Side-chain swaps in a minibinder against LptE

The target is LptE, a bacterial lipoprotein involved in assembling lipopolysaccharide at the outer membrane. The site combines a loop region with neighbouring β-strands, where hydrophobic side chains lie among charged ones.

Target sequence: MALRQRLASTPLFVLLVVGGCGYHLGNVGPAPVAEGQRWQVPVVLNNSREPFLEGRFTDALIRALAERGVTVAGESGAERRLRVVVQAFDTDPISLVDVDKVSEYRLQIEADVRLEDGVHHLLWKRTGLRFFDEFEAFDDSQRQEDSRQEAIDRAVDRFANDLASQLLGGGRPEVRPYPY

Starting binder, 75 residues: MSEIVKELEKELKKEADKVVKKYDDLIDMAYKLHPILREKLKKEGLSPEEFKKAFFYLNLEIMAYLKKKYAEKNQ

Folding the sequences together gives this model.
């Protein structure tokens, strides 16, 4: 009789495959999580020095969750509640083409994230979550501002998609992600 | 405008002190304090553009104060 028997963790060679033959992650089978999940996403709070981020982050998160099958619901009936606080949003020069002329900027986002279930139990929390992007500088002031705004939109979208993947693909309170 | 903002800042710091005493999580505190800030500033009857600028300034100051008090509460 085995006195110390425990299930070894399984190395995973999960087939993407589910239905997938050589294309991306197989979501061809049923997606019950996607169809049944209702989340509340309160407006993202902006504690950074970059104005007008609240709506941009909130909309990007809702889109990223919806693409993954989550229905964003009002306070009543939500199974989960996602709260995000943007703590920093900065742009810094990182390259020069001349002594005093910037050629590239780095954009950095720092945020705190909390996910709860419908009865306020903590499911997942991360503080100091960081994300980066880079964008070109331009001489024309209008083109420079357009470049910066486009970079903000890209960075916000990438942040939202990365966060949604962590929360739904492997962001559960487990040591490592599972395959389906 | 400056007088109004200074007075609101004092009131909102008192509200932040209450929130820090009542809640344990900084994210919860921020989400409780944010609508209080919005409602108090809304009463000042500012134009939409003045409101956005005043709100942005006050939010930065008050949320920095909140974070400071949170850190003091938790060492």
């Amino acid at each position: 009789m085995a006195l110390r028997q425990r299930l070894a963790s399984t190395p995973l060679f999960v087939l993407l495959v589910v239905g997938g033959c050589g294309y991306h992650l197989g979501n061809v089978g049923p997606a019950p999580v996607a169809e049944g999940q209702r989340w509340q996403v309160p407006v993202v709070l902006n504690n950074s020095r970059e104005p007008f981020l609240e709506g941009r982050f909130t909309d990007a998160l809702i889109r990223a969750l919806a693409e993954r099958g989550v229905t964003v619901a009002g306070e009543s009936g939500a199974e989960r509640r996602l709260r995000v606080v943007v703590q920093a949003f900065d742009t810094d020069p990182i390259s020069l083409v001349d002594v005093d002329k910037v050629s590239e900027y780095r954009l950095q986002i720092e945020a705190d994230v909390r996910l709860e279930d419908g009865v306020h139990h903590l499911l997942w929390k991360r503080t100091g979550l960081r994300f980066f992007d880079e964008f070109e500088a331009f001489d024309d002031s209008q083109r420079q501002e357009d470049s910066r705004q486009e970079a903000i939109d890209r960075a916000v979208d990438r942040f939202a998609n990365d966060l949604a993947s962590q929360l739904l693909g492997g962001g559960r309170p487990e040591v490592r992600p599972y395959p389906y | 405008m400056s007088e109004i903002v200074k007075e609101l800042e004092k009131e909102l710091k008192k509200e932040a002190d209450k929130v820090v005493k009542k809640y344990d999580d900084l994210i919860d505190m921020a989400y409780k304090l944010h609508p209080i800030l919005r409602e108090k500033l809304k009463k000042e009857g500012l134009s939409p553009e003045e409101f956005k600028k005043a709100f942005f300034y006050l939010n930065l100051e008050i949320m920095a104060y909140l974070k400071k008090k949170y850190a003091e509460k938790n060492q």

At the start, the binder's second helix and the loop before it lie against the target's strands and Leu45, while its third helix follows the target loop from Asn46 to Arg49. All structures and binding effects described here come from computation, and none has been measured.

1. Asn59Thr/Leu60Tyr/Met63Phe, all in the third helix, underperforms the starting design in silico by a wide margin. Binder Asn59 hydrogen-bonds to target Asn47 and the backbone of Asn46, which the shorter threonine only grazes. Tyr60 keeps target Arg49 but loses Ser48, and Phe63 adds target Leu45 to its Asn47 contact. The lost hydrogen bonds are a plausible cause, though no swap is tested alone.

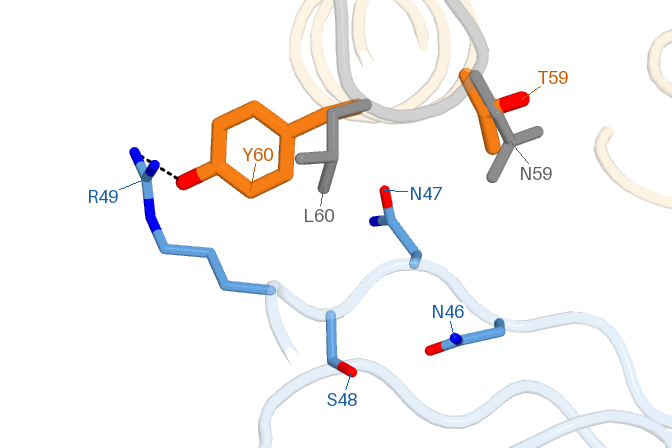
Leu60Tyr and Asn59Thr beside target Asn46, Asn47, Ser48 and Arg49, with old side chains in gray, new ones in orange and target residues in blue. These views use one predicted model apiece and draw its polar contacts as dashes; the text follows the consensus of the predictions, so the two can differ.

2. Asp28Glu/Phe56Tyr is predicted to bind about as well as the starting design, which remains the current lead. In the second helix, Glu28 gives up the aspartate's salt bridge to target Arg83, along with its proximity to the like-charged Glu116. In the third, Tyr56 still rests against target Arg49 and adds a hydrogen bond to its backbone. A loss and a gain may be cancelling.

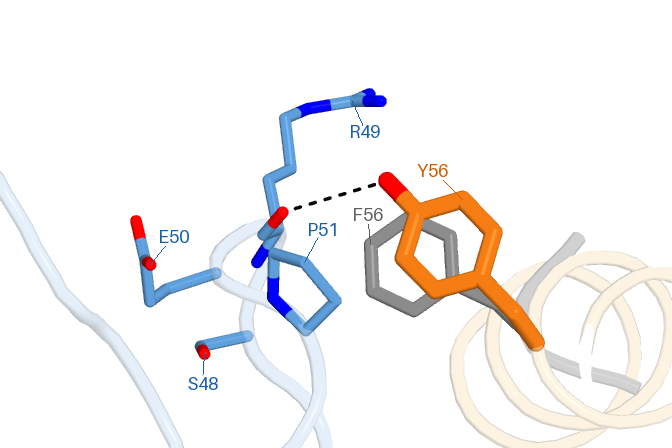
Phe56Tyr with target Ser48, Arg49, Glu50 and Pro51.

3. Asp25Tyr/Ile27Leu/Leu60Tyr is predicted to bind far worse, and the model cannot place the binder reliably. In the lead, loop residue Asp25 forms salt bridges with target Arg114 and Lys125, while Ile27 of the second helix nestles against target Arg83, Val85 and Asp112 through Arg114. Removing the charge and reshaping the hydrophobic side chain could each hurt, as could the tyrosine at 60.

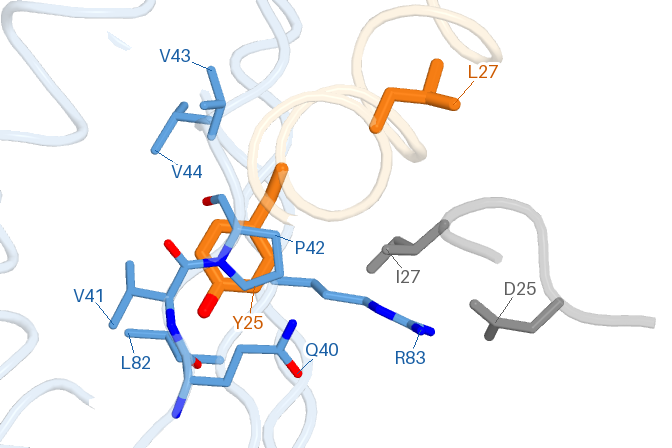
Ile27Leu and Asp25Tyr, with the variant overlaid on the earlier design's pose, shown with target Gln40 through Val44, Leu82 and Arg83.

4. With Ala30Gly/Asn59Thr, the design underperforms heavily in silico. Binder position 30, in the second helix, only skims target Leu45 with either residue. Thr59 again lacks the hydrogen bonds to target Asn46 and Asn47. The repeat suggests that the asparagine's amide matters, although glycine could also weaken the helix.

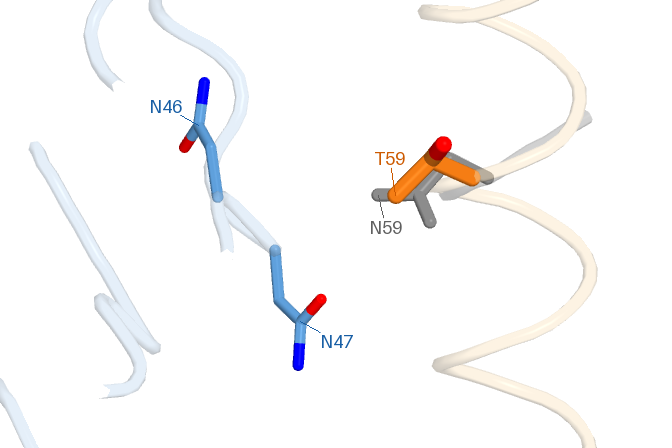
Asn59Thr next to target Asn46 and Asn47.

5. Tyr31Phe/Leu60Lys falls far below the lead in predicted binding, with no dependable docking. Binder Tyr31, in the second helix, lies against target Leu45, Arg83 and Val85 and hydrogen-bonds to the backbone of Val43 and Val84. Phenylalanine lacks the hydroxyl for those bonds, while Lys60 would bring a positive charge near target Arg49. Either could explain the drop.

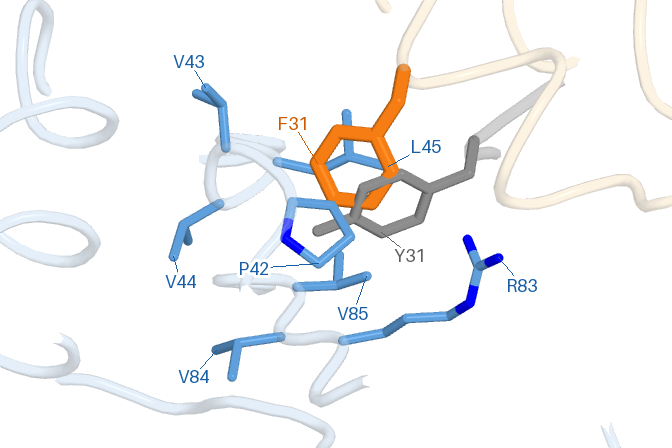
Tyr31Phe among target Pro42 through Leu45 and Arg83 through Val85.

6. His34Phe/Leu60Phe also underperforms greatly in silico, leaving the binder's position uncertain. In the lead, His34 of the second helix sits against target Leu45, and Leu60 against target Ser48 and Arg49. Both replacements are larger and nonpolar, but this design cannot separate their effects.

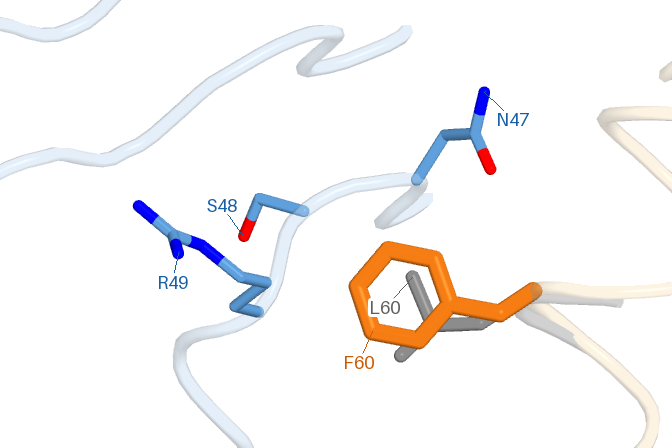
Leu60Phe alongside target Asn47, Ser48 and Arg49.

7. Asp25Glu alone is predicted to bind much worse and yields no trustworthy complex. The swap keeps the negative charge that pairs with target Arg114 and Lys125 but extends it by a methylene group. Charge therefore seems insufficient here: the aspartate's reach, or its influence on the binder's loop, probably matters too.

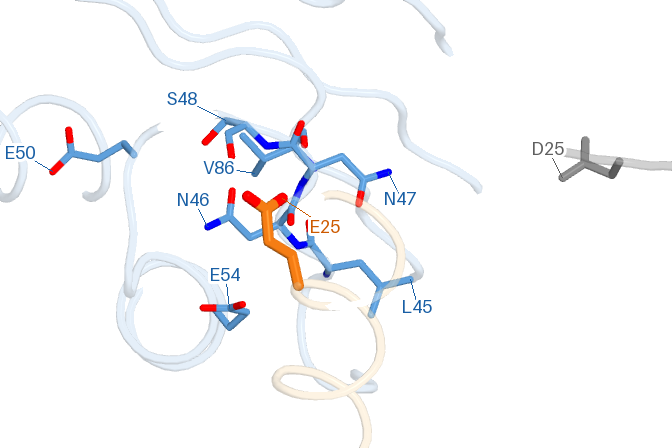
Asp25Glu, with the variant overlaid on the earlier design's pose, shown with target Leu45 through Ser48, Glu50, Glu54 and Val86.

8. His34Met underperforms sharply in silico, again without a reliable placement. Methionine might be expected to suit target Leu45, so that contact does not explain the result. Together with design 6, it suggests that histidine's compact, polar ring supplies something these nonpolar side chains lack.

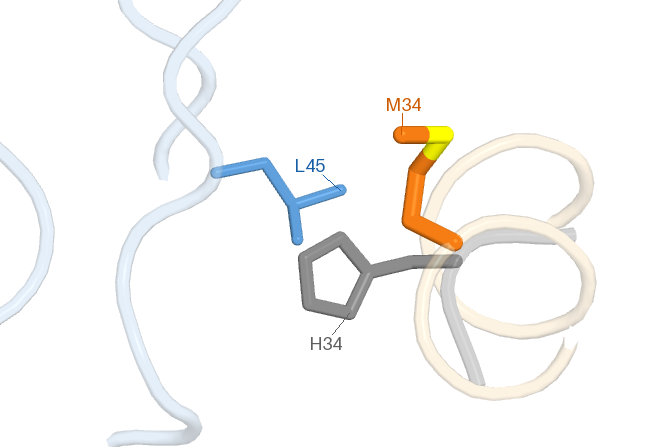
His34Met beside target Leu45.

9. Leu60His is predicted to bind worse than the lead. The histidine stays against target Arg49 and gains a hydrogen bond to it, but loses leucine's contact with target Ser48. Nonpolar coverage of this stretch of loop appears to be worth more than the added polar bond.

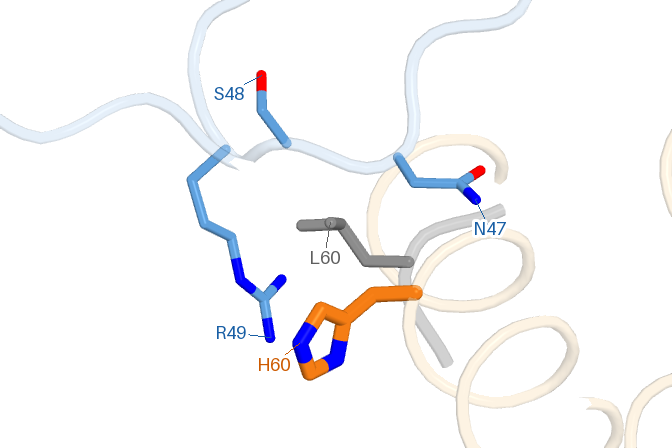
Leu60His with target Asn47, Ser48 and Arg49.

10. For Asp28Asn, predicted binding is far worse and the docking is unresolved. Asparagine is close to aspartate in size but cannot form the salt bridge to target Arg83. That bridge may not be the whole explanation, since design 2 loses it and holds level, albeit with a second swap and with the negative charge retained.

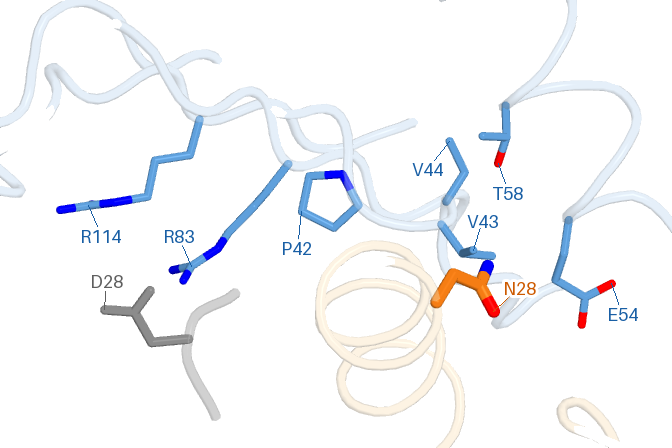
Asp28Asn, with the variant overlaid on the earlier design's pose, shown with target residues including Val43, Glu54, Arg83 and Arg114.

11. Ala30Ser/Leu60Phe outperforms the starting design in silico and becomes the current lead. Ser30 lightly brushes target Asn47 and Val85 as well as Leu45. Phe60 retains contact with both target Ser48 and Arg49, unlike the tyrosine and histidine modelled there, and its flat ring may cover them more fully than leucine. Neither swap can be credited alone, but the result points to His34Phe as the likelier problem in design 6.

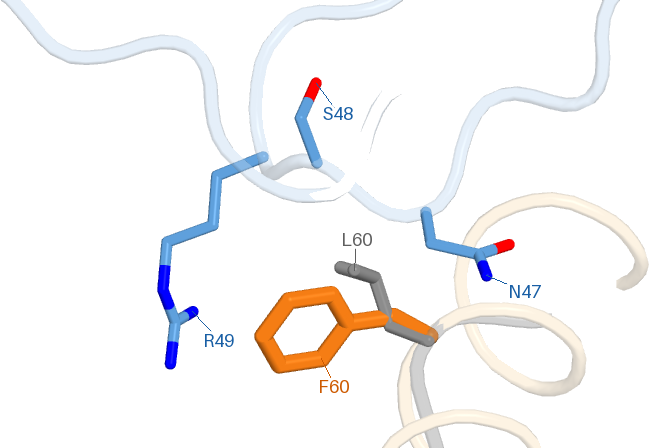
Leu60Phe near target Asn47, Ser48 and Arg49.

12. Phe56Met performs on a par with the new lead in silico and is not carried forward. Binder Phe56 now spans target Arg49, Glu50 and Pro51, whereas methionine keeps only Pro51. Elsewhere, binder Lys52 comes to rest against target Phe52, which may offset the loss.

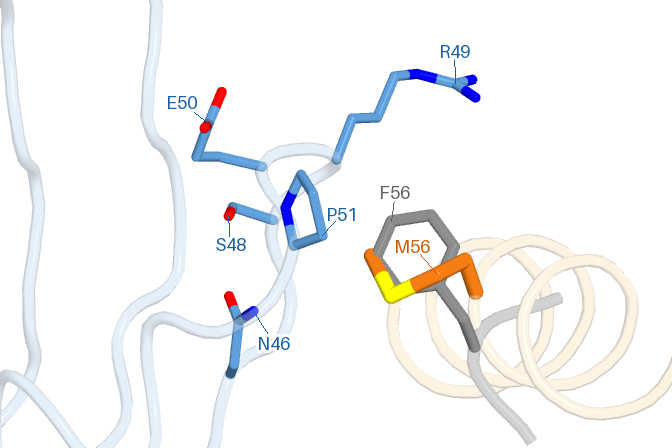
Phe56Met with target Asn46 and Ser48 through Pro51.

13. Glu7Lys/Lys52Pro/Ala64Gly is predicted to bind better, and all three swaps pass into the current lead. Binder position 7 is in the first helix, and 52 and 64 are in the third. None touches the target consistently before or after, so contacts do not account for the gain. An indirect effect on the binder's shape or overall charge is possible.

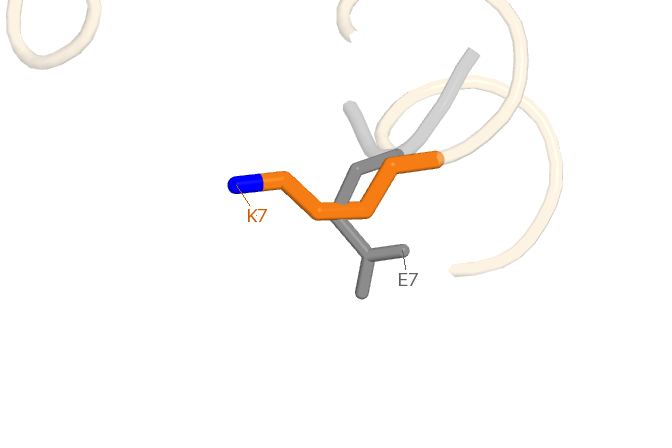
Glu7Lys, with no target residue near enough to be drawn.

14. Asp28Glu/Ser30Asp/Met63Phe underperforms severely in silico, and no convincing complex emerges. The swaps lengthen the partner of target Arg83, put a charge near the hydrophobic target residues Leu45 and Val85, and add bulk against target Asn47. Asp28Glu was tolerated in design 2, which casts some suspicion on the other two, though the background differs.

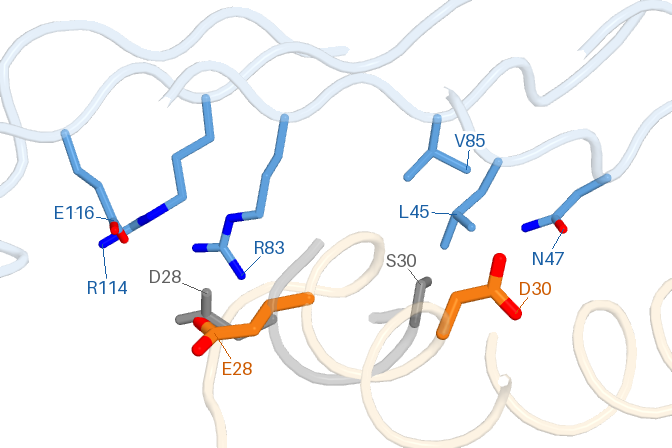
Asp28Glu and Ser30Asp, with the variant overlaid on the earlier design's pose, shown with target Leu45, Asn47, Arg83, Val85, Arg114 and Glu116.

15. Phe56Tyr, this time alone, outperforms the lead in silico and replaces it. The ring leaves target Arg49 and Glu50 to lie against Pro51, Phe52 and Glu54, and the tyrosine hydrogen-bonds to Glu54 and the backbone of Phe52. Binder Pro52 also gains contact with target Phe52. The added hydroxyl probably secures this edge of the site. The level result in design 2 may reflect its accompanying Asp28Glu or the earlier background.

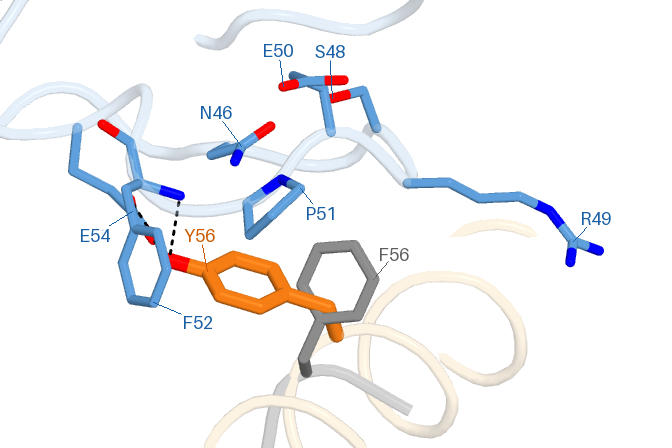
Phe56Tyr with target Asn46, Ser48 through Phe52, and Glu54.

16. Leu26Phe/Tyr31Glu/Phe55Tyr is predicted to bind far worse than the current lead. Glu31 keeps target Leu45 and forms a salt bridge with Arg83, but loses Val85 and the backbone bonds to Val43 and Val84. Phe26, in the second helix, presses more firmly on target Gln87, while position 55, in the third, remains marginal to target Glu54. Binder Ser30 and His34 gain hydrogen bonds to target Asn47 as Asn59 loses its own, and binder Asp25 no longer lies snugly against target Arg114. Losing the tyrosine is the likeliest source of this disruption.

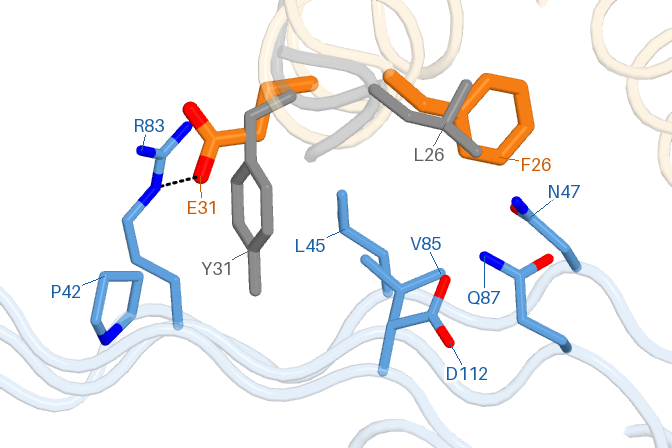
Tyr31Glu and Leu26Phe with target Pro42, Leu45, Asn47, Arg83, Val85, Gln87 and Asp112.

17. Tyr31Arg/Lys67Met underperforms by a large margin in silico, with no credible binding arrangement. Arginine would replace the tyrosine's ring and hydroxyl with a positive charge beside target Arg83. Lys67, in the third helix, has only a glancing contact with target Gln87, so position 31 is the stronger suspect.

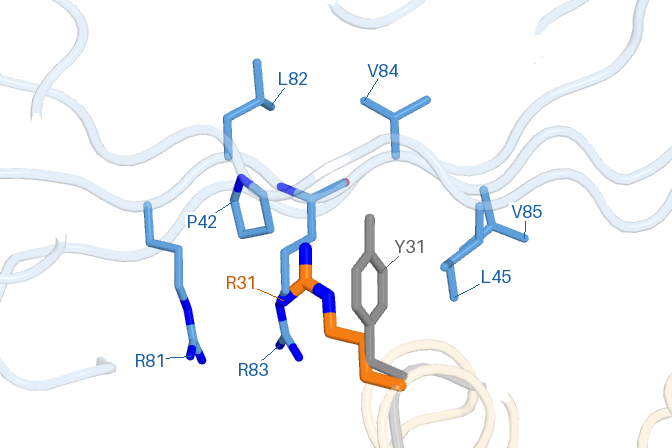
Tyr31Arg, with the variant overlaid on the earlier design's pose, shown with target Pro42, Leu45 and Arg81 through Val85.

The best overall is design 15, which carries Glu7Lys/Ala30Ser/Lys52Pro/Phe56Tyr/Leu60Phe/Ala64Gly. It is predicted to bind far better than the start, and its interface is modelled with confidence. That interface also includes a salt bridge from the unchanged binder Glu61 to target Arg49.

Final sequence: MSEIVKKLEKELKKEADKVVKKYDDLIDMSYKLHPILREKLKKEGLSPEEFPKAFYYLNFEIMGYLKKKYAEKNQ

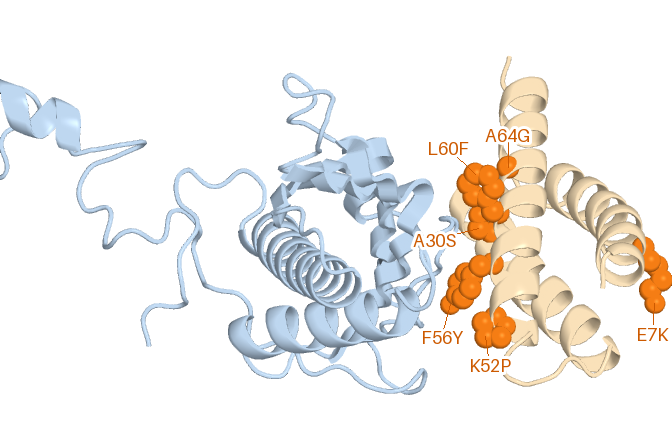
The final complex, with the target in pale blue, the binder in pale orange and side chains that differ from the start as orange spheres.

Against the target's strands and Leu45, the predictions favor keeping the starting chemistry. Binder Asp25 meets target Arg114 and Lys125, binder Asp28 meets target Arg83, and binder Ile27 supplies hydrophobic contact around target Val85. Binder Tyr31 offers both a ring and a hydroxyl that can reach the target backbone, with His34 against target Leu45. Single swaps support positions 25, 28 and 34, whereas the evidence for 27 and 31 comes from combinations. A small, uncharged residue such as serine suits binder position 30.

Along the target's loop, the predictions favor an amide at binder position 59 for target Asn46 and Asn47, a nonpolar side chain such as phenylalanine at 60 for Ser48 and Arg49, and tyrosine at 56 for Pro51, Phe52 and Glu54. Binder Pro52, Glu61 and Met63 complete this surface. The predictions weigh against lengthening Asp25, neutralizing Asp28, making position 34 nonpolar, replacing Tyr31 or Asn59, and trading nonpolar contact at 60 for a hydrogen bond.